Antibody mutations against a GCN5-related N-acetyltransferase

The binder covered a patch formed by the target's N-terminal stretch and a helix with its following loop, where hydrophobic side chains lay among charged ones. The target was a GCN5-related N-acetyltransferase from Eubacteriales, and the binder an antibody Fv. All structures and binding effects here were computational predictions, not experimental measurements.

Target: MQYIELYSERLLFRKFRQSDFPIVYDWLSSLENMKYRSSEPKNEKEAHDYLDWAIKCAEDNPCVNFRYAVELKDTSELIGSCELYFTDKDPAGLAWELHRNYWKQGYGTEIGNTLLRLAFDVLKLRRVIADCNTLNIGSYRIMEKIGMRREAHFVKMYQGNSALDHRWCDKYQYAILREEWLNRDI

Starting antibody: VH: EVQLVESGGGLVKPGGSLRLSCAASGFKVSSYHMSWVRQTPEKRLEWVATILIRGGRTYFPDSVQGRFTISRDNAKNSLYLQMNSLRAEDTAVYYCARDILLFVPGTWASWGQGTTVTVSS VL: DIVMTQTPLSLSVTPGQPASISCKSSQSVRYNEYSDFLNWYLQKPGQSPQLLIYLVDNRASGVPDRFSGSGSGTDFTLKISRVEAEDVGVYYCLQNYQLPLTFGGGTKVEIK

Antibody residues carry H: for the heavy chain or L: for the light chain, and target residues have no prefix. Numbering is sequential along each chain. Each candidate was made from, and compared with, the parent sequence, meaning the best design so far.

The first candidate combined H:Y32H in CDR-H1 with H:L101F in CDR-H3. The tyrosine had only grazed E9, and the leucine had rested on Y7, S8 and E9. According to the prediction, the pair made the binder better at holding the target, and both were kept. The pose shifted, with H:H32 against Y7 and H:F101 against L6, R117 and V122, its backbone hydrogen-bonded to that of Y7. Fuller hydrophobic packing may have helped, though neither mutation was isolated.

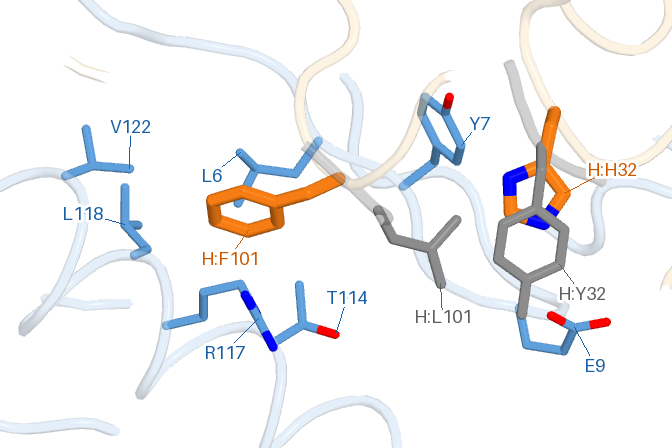
H:L101F and H:Y32H near target L6, Y7, R117 and V122, with old side chains gray, new ones orange and target residues blue. These views use one predicted model apiece and draw its polar contacts as dashes; the discussion ignores those that don't recur across predictions.

Next came H:F101K with L:N58L in CDR-L2. The phenylalanine had the contacts just described, while the asparagine had lain against D121 and hydrogen-bonded to its backbone. The pair could be thought of as a predicted upgrade to binding, and it entered the parent sequence. H:K101 packed on Y7, formed a salt bridge with E9 and made a backbone hydrogen bond to R117, whereas L:L58 hardly reached the target. Lysine plausibly offered both a greasy stem and a complementary charge, but the credit could not be divided.

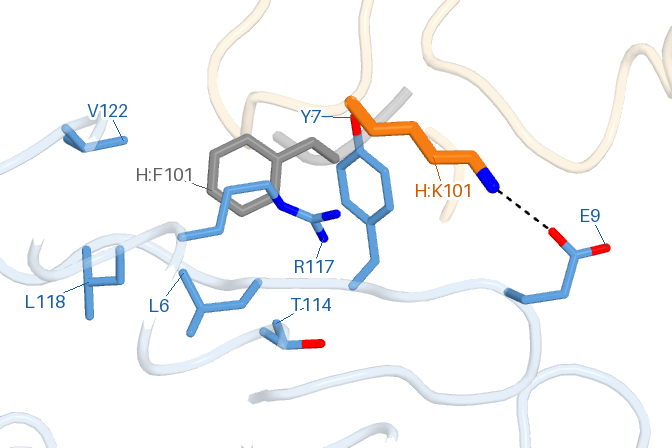
H:F101K beside target Y7, E9 and R117.

L:Y34F removed the hydroxyl from a CDR-L1 ring lying against K124 and L125. The predicted effect on binding was neutral, so the parent sequence stood. Phenylalanine kept the same contacts, suggesting that the hydroxyl added little.

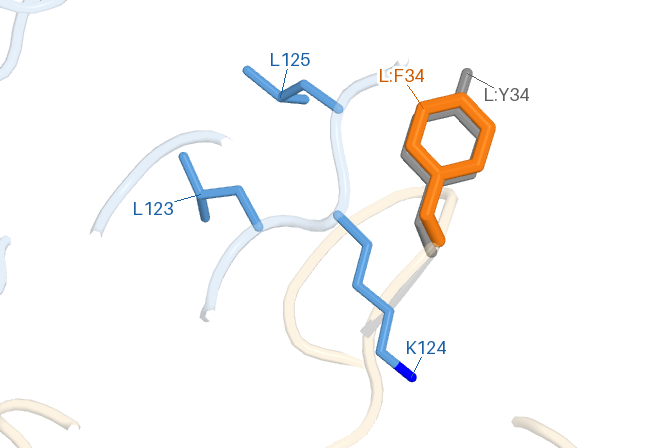
L:Y34F beside target L123, K124 and L125.

L:Y34A removed that ring altogether and was paired with H:F103Y in CDR-H3, where phenylalanine had nestled among I4, L6, Y7, T114, R117, L118 and V122. The computed binding call was a loss, and both were dropped. H:Y103 retained only V122, and L:A34 merely brushed L123 and K124. A hydroxyl in a largely nonpolar pocket, the missing ring, or both could have been responsible.

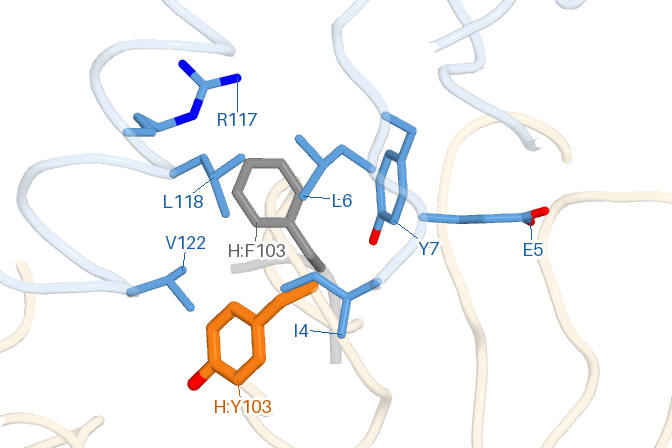
H:F103Y among target I4, L6, Y7, L118 and V122.

H:L102G stripped away a CDR-H3 side chain that had pressed on V122. According to the prediction, it made the binder far worse at holding the target, and it was discarded. No reliable binding pose emerged. Glycine probably cost hydrophobic contact and may also have loosened the loop.

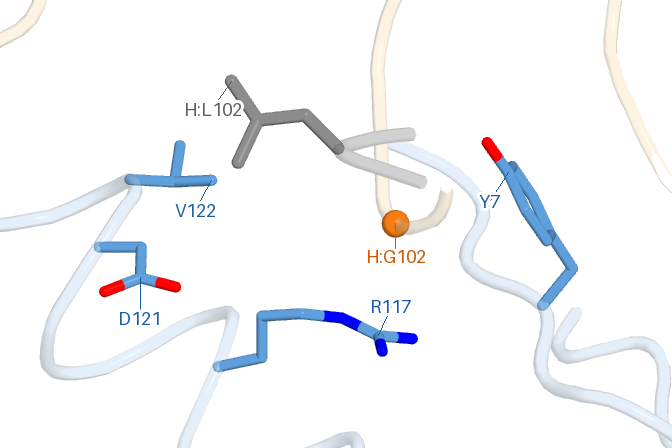
H:L102G near target D121 and V122, with the variant laid onto the earlier design's pose.

Another candidate joined H:L102G to L:N32Q in CDR-L1, where asparagine had touched M1 and L123 and hydrogen-bonded to the L123 backbone. This amounted to a large predicted downgrade, and neither was kept. The model could not place the antibody with confidence, a result that the glycine alone had already produced.

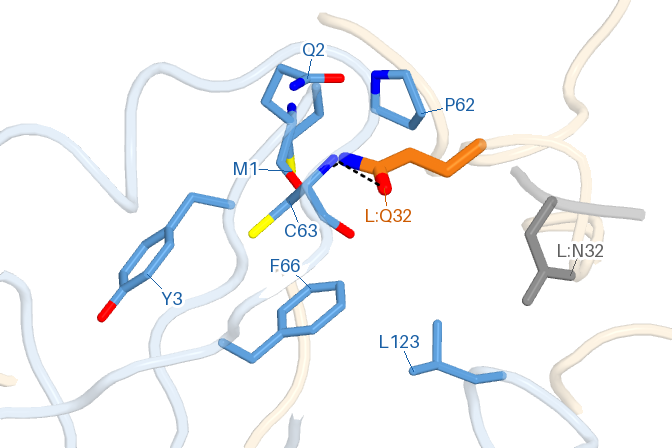
L:N32Q near target M1, Q2 and L123.

H:L102G was also paired with L:E33Q, at a CDR-L1 position then lacking any consistent target contact. The predicted effect was strongly detrimental, and the parent sequence stayed. Again the pose was uncertain, so little could be learned about L:E33Q except that it did not make up for the glycine.

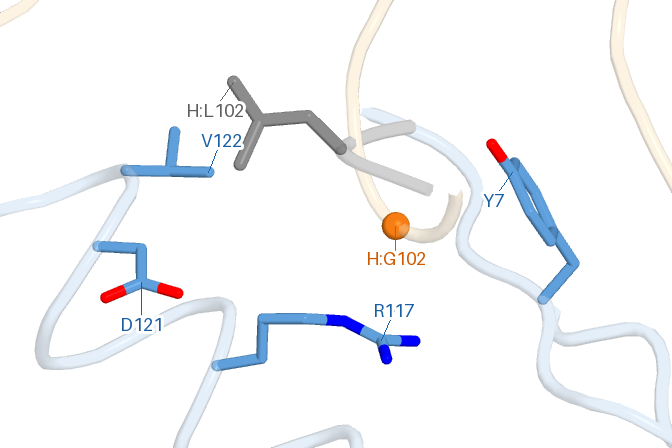
H:L102G near target R117 and V122, with the variant placed on the earlier design's pose.

L:N32Q was then tried alone, lengthening the amide that had met M1 and L123. The computed binding call was essentially no change, and it was not adopted. Glutamine hydrogen-bonded to the Q2 backbone instead, while L:Y31 gained contact with F66 and L:Y34 with F86 and L123. The new interactions apparently balanced the old.

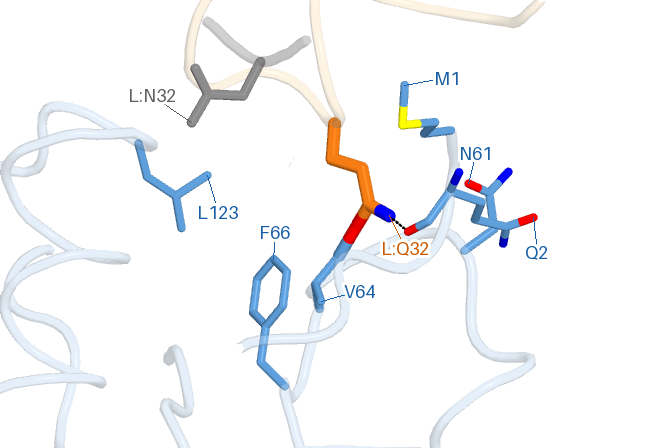
L:N32Q near target M1, Q2, F66 and L123.

H:R54Q neutralized a CDR-H2 arginine that had formed a salt bridge with E5 and packed on L12 and R14, close to the positive charges of R14 and R17. According to the prediction, it made the binder better at holding the target, and it joined the parent sequence. Glutamine kept the L12 contact alone. Relief from charge repulsion seemed to outweigh the lost salt bridge.

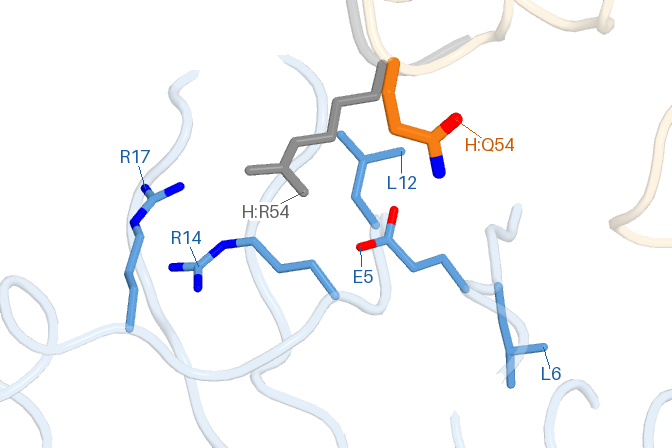
H:R54Q near target E5, L12, R14 and R17.

The following candidate combined H:H33I in CDR-H1, where histidine had leaned on Y7, with H:Q54R, replacing the glutamine on L12. The pair was a predicted downgrade to binding and was set aside. Isoleucine still met Y7, and arginine still met L12 but again approached R14 and R17. Renewed repulsion fitted the previous result, although the isoleucine could have contributed.

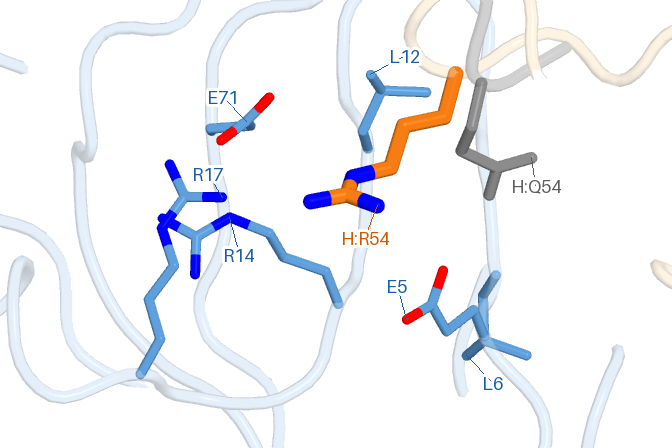
H:Q54R near target L12, R14 and R17.

H:K101F was combined with L:N32Q. The lysine had packed on Y7 with a backbone hydrogen bond to R117, and the asparagine had engaged M1 and L123. The predicted effect was strongly detrimental, so both were rejected. The pose moved: H:F101 lay on Y7 and R117, L:Q32 reached P62 and C63, and H:L102 lost V122. Since L:N32Q had been neutral in an earlier parent sequence, suspicion fell on losing the lysine. Phenylalanine had belonged to an earlier gain, however, so its value probably depended on its surroundings.

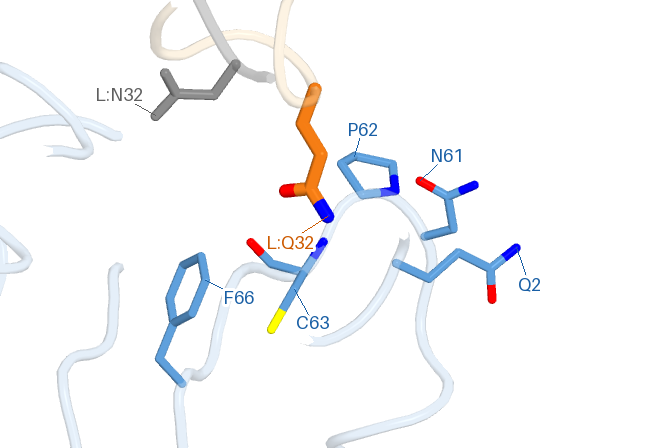
L:N32Q near target P62 and C63, with the old binder laid onto the new pose.

L:Y31W in CDR-L1 came with L:L55D in CDR-L2. The tyrosine had covered M1, Q2, I4 and L123 and hydrogen-bonded to the Q2 backbone, while the leucine had packed on K124 and bonded to it through its own backbone. The computed binding call was a large loss, and neither was retained. No dependable pose was found. Tryptophan may have been too bulky, or aspartate a poor substitute for nonpolar packing.

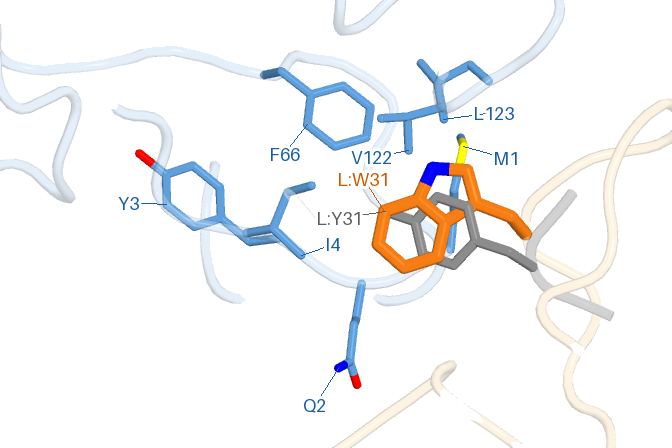
L:Y31W near target M1, Q2, I4 and L123.

L:N32M replaced the asparagine beside M1 and L123, together with L:Y97L in CDR-L3, where tyrosine had made no lasting contact. According to the prediction, the binder was about as good as before at holding the target, and the parent sequence remained. Methionine settled on P62 and F66, and leucine just reached M1. Contacts elsewhere were both gained and lost, perhaps cancelling out.

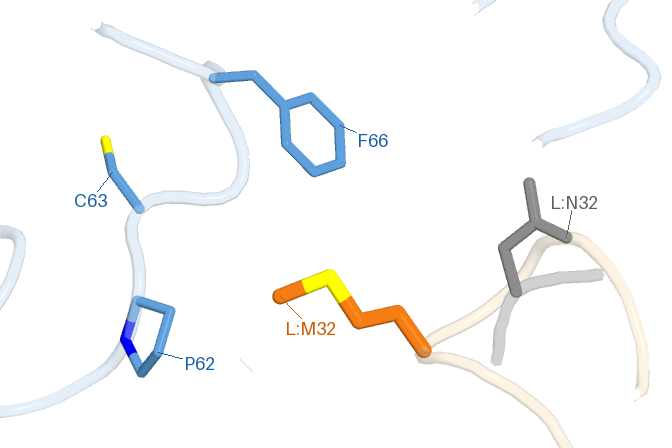
L:N32M near target P62, C63 and F66, with the old binder placed on the new pose.

L:S35D and L:F37Q changed CDR-L1 residues that converged on V122, the serine hydrogen-bonding to its backbone and the phenylalanine packing against it. Together they were a large predicted downgrade and were not kept. The model gave no trustworthy pose. Aspartate would be a poor hydrogen-bond donor and glutamine a poorer nonpolar partner, so either could have done the damage.

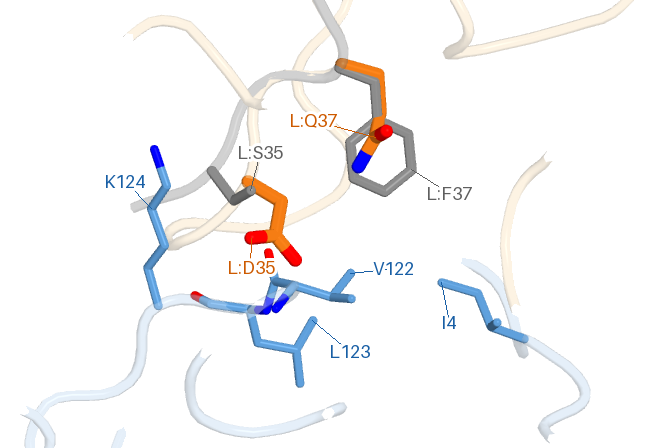
L:S35D and L:F37Q near target V122, L123 and K124, with the variant laid onto the earlier design's pose.

H:K101D reversed the charge of the lysine beside Y7 and R117, while L:D57Y replaced a CDR-L2 aspartate salt-bridged to K124. The predicted effect was strongly detrimental, and the candidate was dropped. With the pose unresolved, likely explanations included a negative charge near E9 and the loss of the K124 salt bridge.

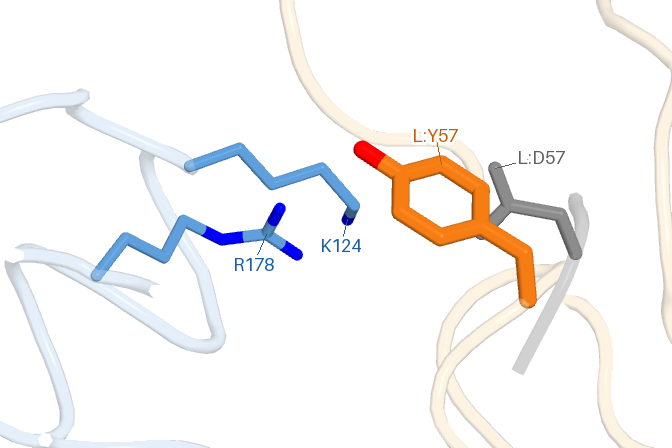
L:D57Y near target K124 and R178.

H:S31V altered a CDR-H1 serine that had skimmed K73, and H:F103M replaced the ring among L6, Y7, T114, R117, L118 and V122. The computed binding call was a large loss, leaving the parent sequence in place. No convincing pose resulted. Flexible methionine may have filled the pocket poorly, though the valine was never tested separately.

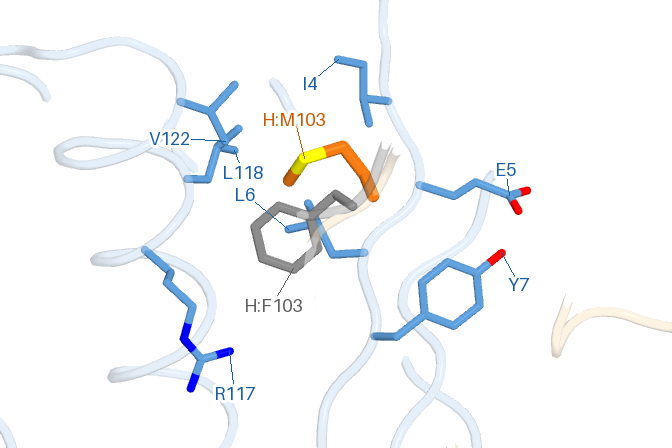
H:F103M among target L6, Y7, L118 and V122.

The best design overall came from the H:R54Q candidate and differed from the start by H:Y32H, H:R54Q, H:L101K and L:N58L. It was predicted to bind far better than the starting antibody, with a confidently modelled interface.

Final antibody: VH: EVQLVESGGGLVKPGGSLRLSCAASGFKVSSHHMSWVRQTPEKRLEWVATILIQGGRTYFPDSVQGRFTISRDNAKNSLYLQMNSLRAEDTAVYYCARDIKLFVPGTWASWGQGTTVTVSS VL: DIVMTQTPLSLSVTPGQPASISCKSSQSVRYNEYSDFLNWYLQKPGQSPQLLIYLVDLRASGVPDRFSGSGSGTDFTLKISRVEAEDVGVYYCLQNYQLPLTFGGGTKVEIK

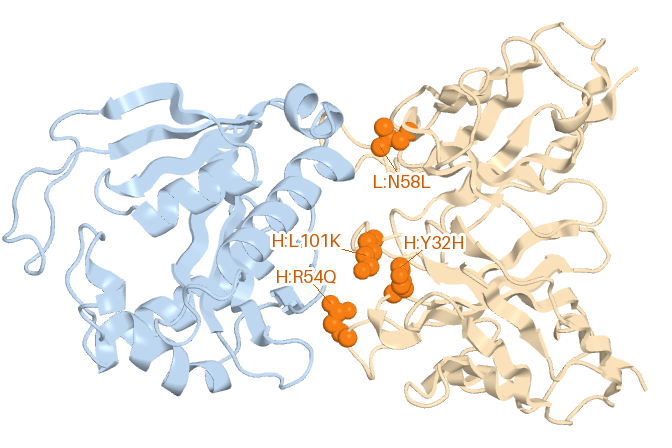
The whole final complex, with the target pale blue, the binder pale orange and side chains differing from the start as orange spheres.

The predictions favored a hydrophobic core around target V122 and Y7, with leucine at H:102 and phenylalanine at H:103 and L:37. Around it they favored lysine at H:101 against Y7, and neutral glutamine at H:54 near R14 and R17. The best model also paired H:R57 with E5, L:E33 with K89 and L:D57 with K124, spread L:Y31 over the N-terminus, and hydrogen-bonded L:S35 to the V122 backbone. Either tyrosine or phenylalanine served at L:34, and L:32 tolerated several side chains.

The clearest things to avoid, by these predictions, were glycine at H:102 and arginine at H:54. Replacing H:F103, removing the L:34 ring, or disturbing the light-chain contacts at L:31, L:35, L:37, L:55 and L:57 also fared poorly, although that evidence came only from paired mutations.